The target was a putative colanic acid biosynthesis acetyltransferase from Gordonia, or possibly one domain of it, with the sequence: MDIPSESRFYLRDFRKDGYDKGGSIPKQIAWLAVSGAVLRKWWCPNRFRIAVLRAFGARIGDRTLVRHEVKIHWPWKLTIGSDCWIGEGVWILNLEPVTIGDNTCISQDVLLCTGSHDRRSPRFSYDNAPIHIGDGVWVAARATILRGVRLADRSVVGAATLVTSDVGEGTLRATGAGAAPGGNGLLGQHRPEHSEDTHQ

The starting binder was a nanobody of 117 residues, numbered here sequentially rather than by an antibody scheme: EVQLVESGGGLVQPGGSLRLSCVGSGRTSSIFAMGWYRQAPGQEPEFLARIFRSGLIMYADSVKGRFTISRDLAKSTVYLQMDYLKPEDTAVYYCNALVLESGTMAWGQGTQVTVSS

Predicted starting complex, target first:
């Protein structure tokens, strides 16, 4: 069954006004159909899910698991290393590239959002930036990682934490509920007047 | 649910050694990685070492060569061998585990390590 009306709506006008999606129109349509109908389903074997993701241009290492209900916006802009776990309900909104290293766990319902809602950008419509996640990183359930953030190797992001700035090697970033026993405060702080977002 | 209990802390002279143990109980099959952190009073927690289900081990640069993490899978136990201890190693040492099913961390109660002459 063909659905031609949707394909023409996505075409050249959208690309001219927004951002480069990185794939041909037929590839984009095929991806949207396959992802929704098959790959997100609980009955889809992981081996098959990974194979299809790779066929659509994702780079995924060995022994990596991508659970059901994972949303990946553009697989050709996604790189995931080996021995990773991508939990149920994770949303990889990768308008810009998202790279994930080896032995990294992205827990349930995490949002990786490369898209911008930035009123501070003189460009106004899009202020997208890639996300880089290193090796041995753990992002706990329901955390949100915003555009341009780098999570360095061995870092940990606590559950339900909103991350707006880089997290250093081995650093634990958490808000209240996810903090280590006896731990104080967050490792980073926000300064609204400063575009710089590095903090401890 | 996963529960962790540390043991092996204590007082030791500079240059000495200690071996910490962390015993996991409960649904330990869901553990992705186990590791060690330490925290001195007034400081942020410091990552020390982590061992993944895959067998990969990672160390912080500050303790590489002096600390060794190992595990006994049958006992759901992780060890931290600490050699050539220095006064700056004085802290409360915490075991943690990254639990897949809940998407949260389990933490132990902590064990005090004191290095002084």
């Amino acid at each position: 069954m063909d659905i031609p009306s949707e394909s023409r709506f996505y075409l050249r006008d959208f690309r001219k006004d927004g951002y480069d999606k990185g794939g041909s129109i037929p590839k984009q349509i095929a991806w949207l159909a396959v992802s929704g109908a098959v790959l997100r389903k609980w009955w889809c074997p992981n081996r098959f899910r990974i194979a299809v993701l790779r066929a659509f241009g994702a780079r995924i290492g060995d022994r990596t698991l991508v659970r059901h209900e994972v949303k990946i916006h553009w697989p050709w802009k996604l790189t995931i290393g080996s021995d990773c776990w991508i939990g149920e309900g994770v949303w990889i909104l990768n308008l810009e590239p998202v790279t994930i290293g080896d032995n990294t766990c992205i827990s349930q319902d995490v949002l990786l959002c490369t898209g911008s809602h930035d009123r501070r950008s003189p460009r106004f419509s899009y202020d997208n930036a890639p996300i880089h996640i290193g090796d041995g990183v753990w992002v706990a359930a329901r955390a949100t990682i915003l555009r341009g953030v780098r999570l360095a190797d061995r870092s940990v992001v606590g559950a339900a934490t909103l991350v707006t700035s880089d997290v250093g090697e081995g650093t634990l970033r958490a808000t209240g509920a996810g903090a280590a026993p006896g731990g104080n405060g967050l490792l980073g702080q926000h300064r609204p007047e400063h575009s710089e977002d590095t903090h401890q | 649910e996963v529960q962790l209990v540390e043991s092996g802390g204590g007082l030791v002279q500079p240059g000495g050694s200690l071996r910490l143990s962390c015993v996991g109980s409960g649904r330990t099959s869901s553990i992705f990685a186990m590791g060690w952190y330490r925290q001195a009073p007034g400081q942020e927690p410091e990552f020390l070492a982590r061992i993944f289900r895959s067998g990969l081990i990672m160390y912080a640069d500050s303790v590489k060569g002096r600390f060794t993490i190992s595990r006994d899978l049958a006992k759901s136990t992780v060890y931290l061998q600490m050699d050539y201890l220095k006064p700056e190693d004085t802290a409360v040492y915490y075991c943690n585990a990254l639990v897949l099913e809940s998407g949260t961390m389990a933490w132990g109660q902590g064990t005090q390590v004191t290095v002084s002459s």

The site lay in target loops and included the hydrophobic W85, W138 and V156 alongside the polar N103, Q108 and R154. From the binder's CDR1, F32 rested against target W85 and N103 to C105, while CDR2 covered target N103, G136 and R154. CDR3 combined hydrophobic contacts with backbone hydrogen bonds to target Q108 and A141. All structures and binding effects described here were computed, and none was measured. Each design was made from the template, meaning the best design up to that point.

With M58->L, predicted binding suffered. In the template, this CDR2 methionine lay against target D135, G136 and R154, but the leucine design could not be placed reliably on the target. A branched side chain may have fitted that surface less well than a slender, flexible one.

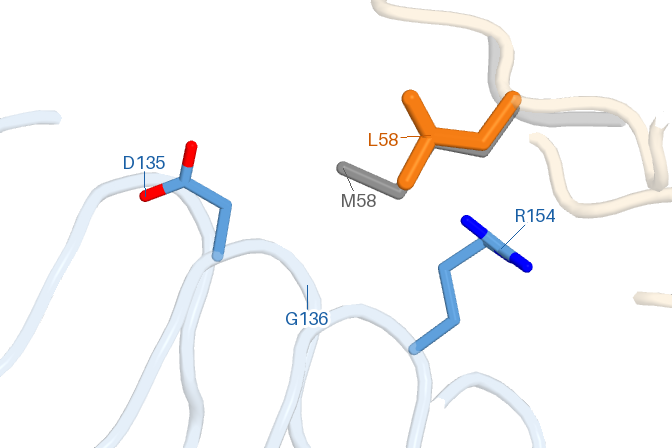
The M58->L edit beside target D135, G136 and R154, with the old side chain in gray, the new one in orange and target residues in blue. Throughout, dashed lines are the polar contacts of just the one model drawn; a bond that most other predictions lack is treated as absent in the text.

The M58->Y design's predicted affinity sank far below the template's. Its binding geometry was also uncertain, leaving no new contacts to examine. Together with the leucine result, this suggested that the surface by target G136 and R154 selected for shape as well as hydrophobicity, and suited a rigid ring especially poorly. M58 was retained.

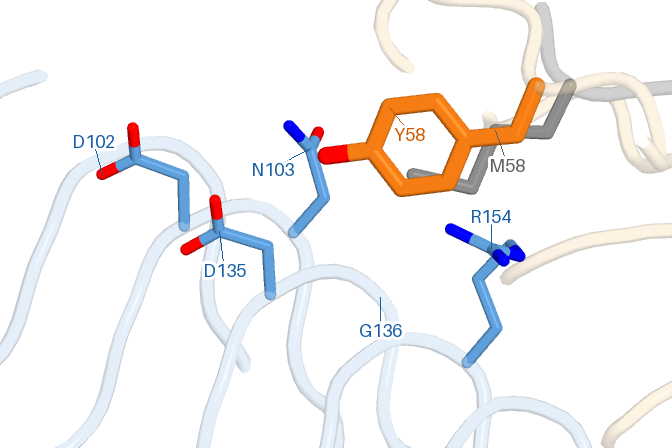
The M58->Y edit near target N103, D135, G136 and R154.

As a result of S54->L, modelled affinity decreased. The CDR2 serine had touched target D83 and formed a hydrogen bond with target N103, whereas the edited binder had no dependable placement. Leucine lacks a hydroxyl and would bring nonpolar bulk close to a carboxylate, either of which could explain the loss. The serine stayed.

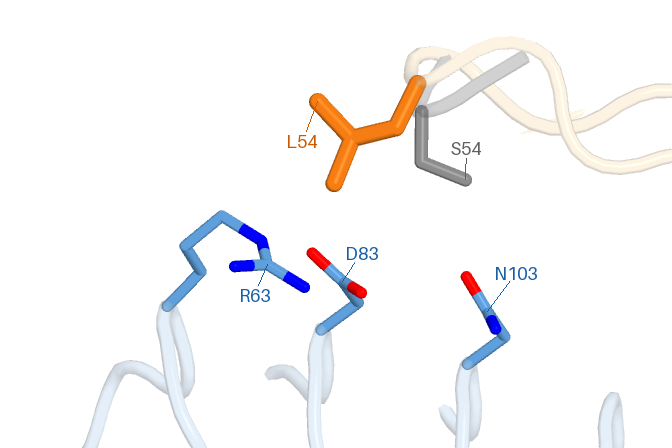
The S54->L edit, laid onto the template's pose, with target R63, D83 and N103.

On the matter of M105->Y, computed binding suffered severely. This CDR3 methionine had lain on target W138 and V156. Although tyrosine can pair well with tryptophan, no convincing complex emerged, perhaps because the ring was too bulky for the space. The edit was discarded.

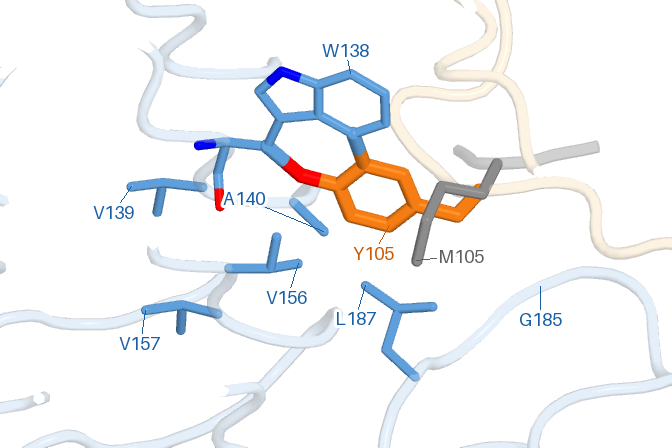
The M105->Y edit among target W138, V139, A140, V156 and V157.

The E101->S design's expected affinity rose above the template's. The CDR3 glutamate had bonded to target Q108 through its backbone, and the serine only grazed that residue, so the contacts did not account for the gain. One possibility was that the carboxylate had cost something to desolvate while finding no partner. This design became the template.

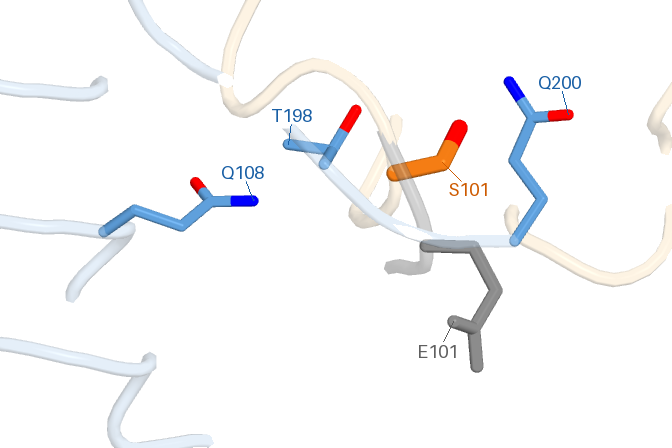
The E101->S edit with target Q108, T198 and Q200.

Following the paired edits F32->E and S101->D, predicted affinity decreased sharply. Binder F32 had spanned target W85, N103, T104, C105 and W138, while binder S101 had only skimmed target Q108. The new design could not be positioned with any certainty and was dropped. Replacing a well-packed ring with a charge seemed the likelier cause, although the edits were not tested separately.

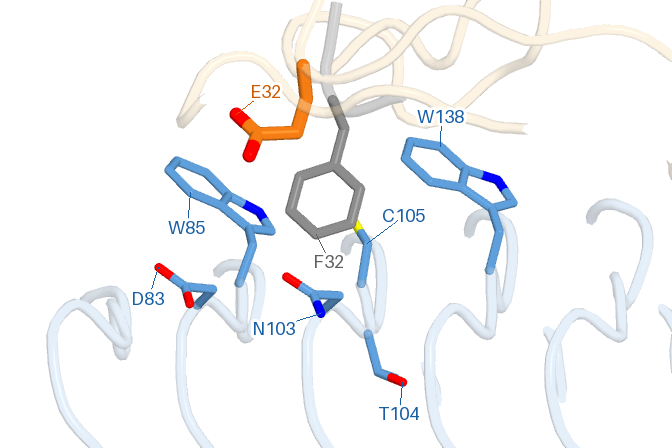
The F32->E edit facing target W85, N103, T104, C105 and W138.

With L98->F, modelled binding improved. The CDR3 leucine had contacted target W138, and phenylalanine kept that contact while extending to target V156. The larger, flatter side chain probably covered this hydrophobic patch more completely. F98 joined S101 in the template.

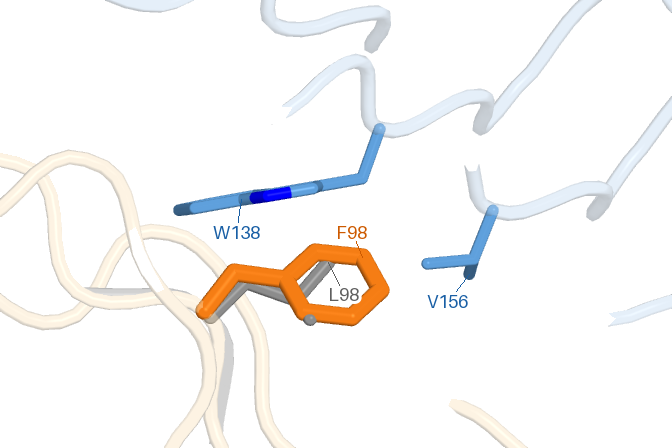
The L98->F edit beside target W138 and V156.

The R50->P design's computed affinity stayed about level with the template's. The CDR2 arginine had donated hydrogen bonds to the backbone of target G136 and R154, whereas proline simply leaned against R154. Meanwhile, binder framework residue F47 gained backbone hydrogen bonds to target R154 and G170 and a contact with target V156, which may have offset the loss. The template kept R50.

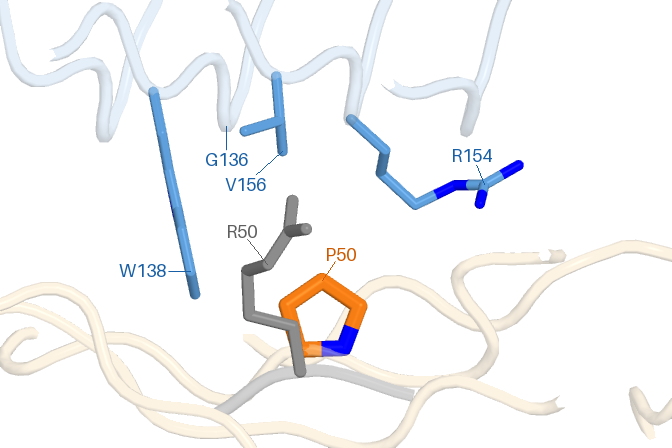
The R50->P edit near target G136, W138, R154 and V156.

As a result of F32->D and L100->E together, expected affinity fell steeply. Both original side chains had rested on target W85, and the backbone of L100, in CDR3, had bonded to target Q108. The edited binder adopted a different pose, in which its D32 had no lasting partner and its E100 formed a salt bridge with target K71, hydrogen bonded to target H73 and touched target W91. These new interactions apparently did not make up for the original hydrophobic arrangement, and neither edit was kept.

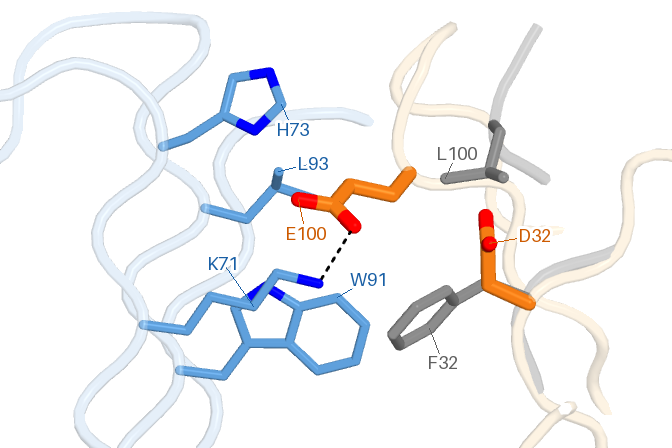
The L100->E and F32->D edits, with the old binder laid onto the new pose, near target K71, H73, W91 and L93.

In the case of R53->D, predicted binding suffered greatly. The CDR2 arginine had merely brushed target W85, and the aspartate made no persistent contact, a difference too small to explain the result. Charge reversal may have disturbed the loop or created repulsion with target D83, which lay against the neighbouring binder residue S54. R53 remained.

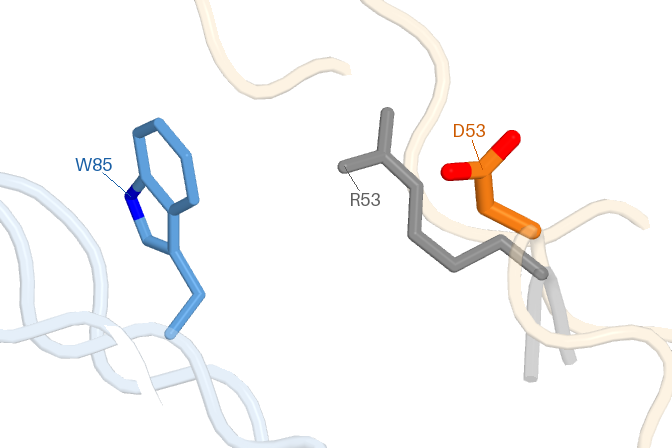
The R53->D edit beside target W85.

The S102->T design's modelled affinity remained close to the template's. Both residues made only glancing contact from CDR3 with target Q108 and A141, although the pose shifted and binder P45 came to rest on target L186. The added methyl group seemed to offer no net advantage, and the edit was not adopted.

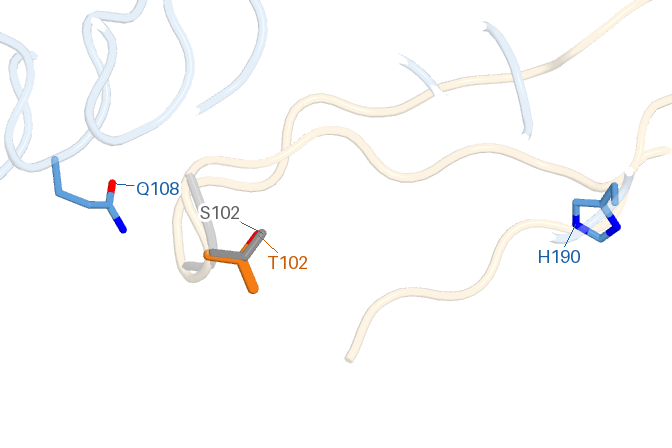
The S102->T edit with target Q108 and H190.

After F98->I, computed affinity decreased by a wide margin. Isoleucine still met target W138 but no longer reached target V156. The pose also moved, with binder R50 losing its hydrogen bond to target R154, and binder Y94 and W107 parting from target P181. Since both leucine and isoleucine fared worse than phenylalanine, the position appeared to reward the reach of the ring, and F98 was preserved.

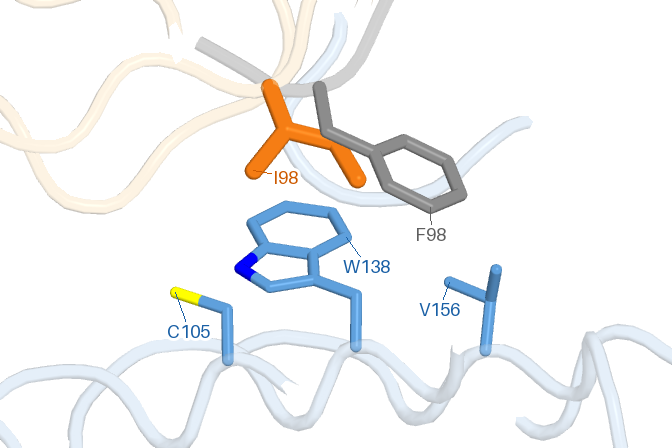
The F98->I edit near target C105, W138 and V156.

With T104->L and M105->E combined in CDR3, predicted binding improved. Binder L104, like the threonine before it, lightly touched target W138 and A159, though a faint contact with target Q189 disappeared. Binder M105 had by now engaged only target V156, whereas E105 lay against both W138 and V156. Elsewhere, binder R50 lost its bond to the backbone of target R154. Glutamate, unlike the earlier tyrosine, is flexible and may have packed through its methylene groups while leaving its charge exposed. Neither edit could be credited alone, and both entered the template.

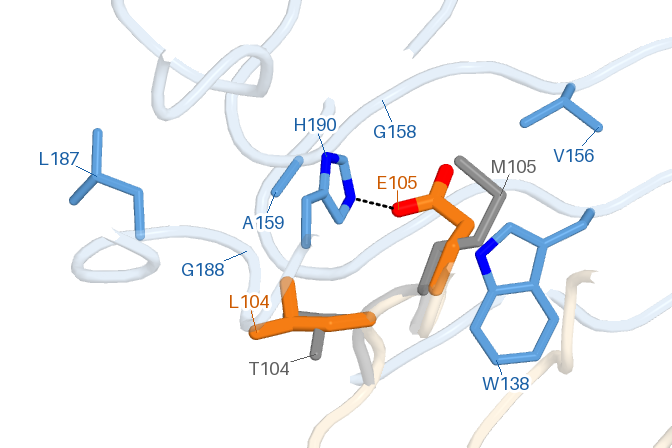
The M105->E and T104->L edits among target W138, V156, G158 and A159.

The M34->T design's expected affinity roughly matched the template's. Neither side chain at this CDR1 position maintained contact with the target, which probably explained the indifference. The methionine was left in place.

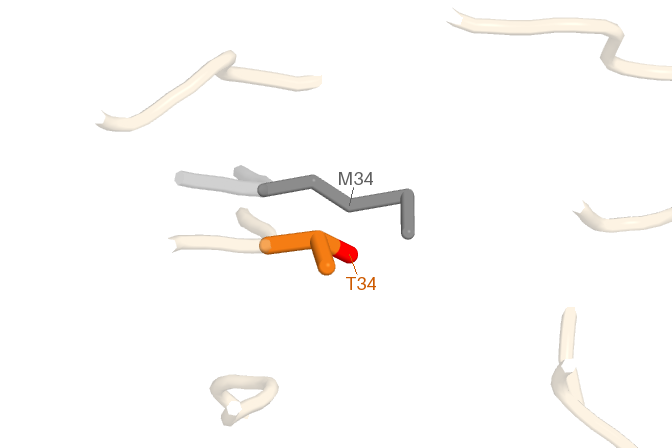
The M34->T edit, with no target residue close enough to be drawn.

As a result of F32->M and F52->M, modelled affinity dropped heavily. Binder F32 had covered target W85 and N103 to C105, and F52 of CDR2 had lain over target N103 and G136. With both rings gone, no trustworthy binding mode was found, and the design was set aside. Hydrophobicity alone thus seemed insufficient at one or both positions, where flat, rigid side chains may have fitted better.

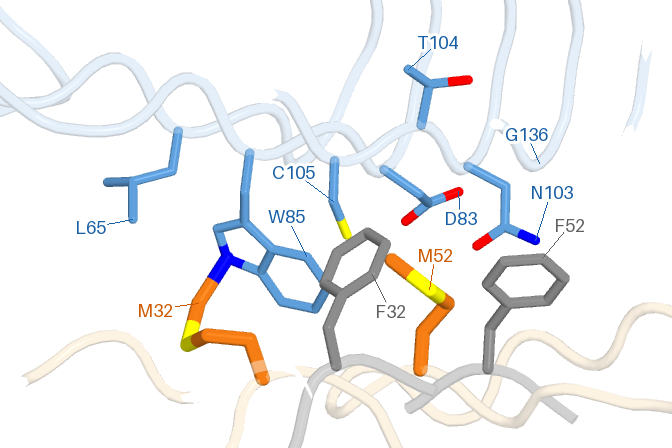
The F32->M and F52->M edits near target W85, N103, T104, C105 and G136.

On the matter of S29->D, predicted binding was essentially unaffected. Neither serine nor aspartate at this CDR1 position engaged the target consistently, so the new charge probably remained in solvent. The template was unchanged.

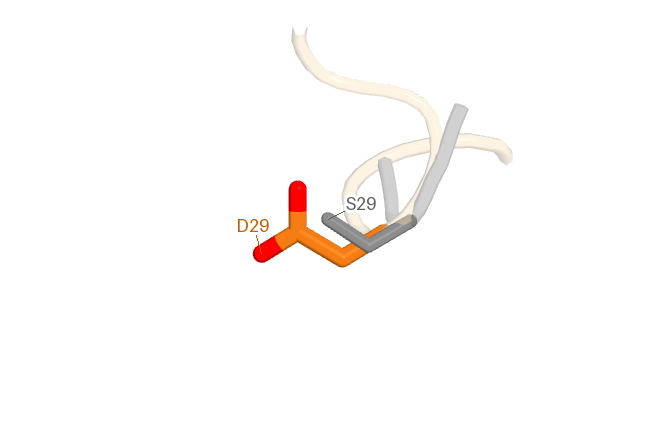
The S29->D edit, with no target residue near enough to be shown.

The best design overall carried L98->F, E101->S, T104->L and M105->E, all in CDR3. It was predicted to bind far better than the starting nanobody, and its interface was modelled with confidence. Its sequence was: EVQLVESGGGLVQPGGSLRLSCVGSGRTSSIFAMGWYRQAPGQEPEFLARIFRSGLIMYADSVKGRFTISRDLAKSTVYLQMDYLKPEDTAVYYCNAFVLSSGLEAWGQGTQVTVSS

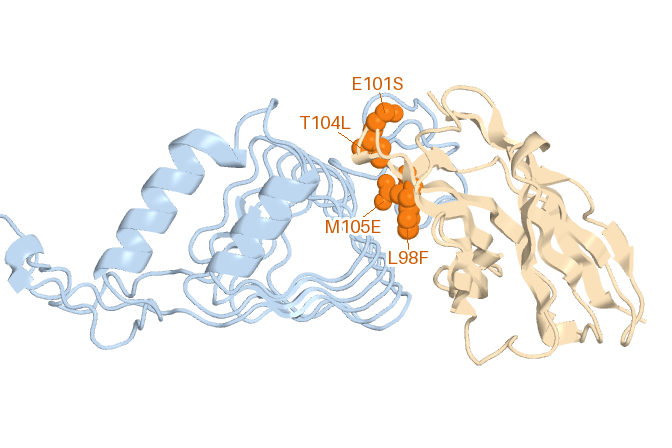
The final complex, with the target in pale blue, the binder in pale orange and the side chains that differ from the start as orange spheres.

Taken together, the predictions favoured a binder with aromatic rings against the target's tryptophans: F32 on target W85, with L100 alongside, and F98 across target W138 and V156. In CDR2 they favoured keeping R53, a small hydrogen-bonding serine at 54 by target N103, and a flexible methionine at 58 by target R154. Binder F52 also belonged to this interface, although it was never edited alone. In CDR3 they preferred serine to glutamate at 101 and a flexible, unbranched side chain at 105, where glutamate paired with L104 did best. The final model also showed backbone hydrogen bonds from binder L100 and S101 to target Q108 and from binder G103 to target A141, with framework residues Y37, P45 and W107 gathered around target L172 and F47 against target R154 and G170.

The predictions disfavoured leucine at binder position 54 or 58, tyrosine at 58 or 105, isoleucine at 98, aspartate at 53, and every combination that removed F32. Neither added hydrophobicity nor added charge was favoured in general, and the outcome appeared to depend on how each side chain's shape and polarity matched its own part of the target.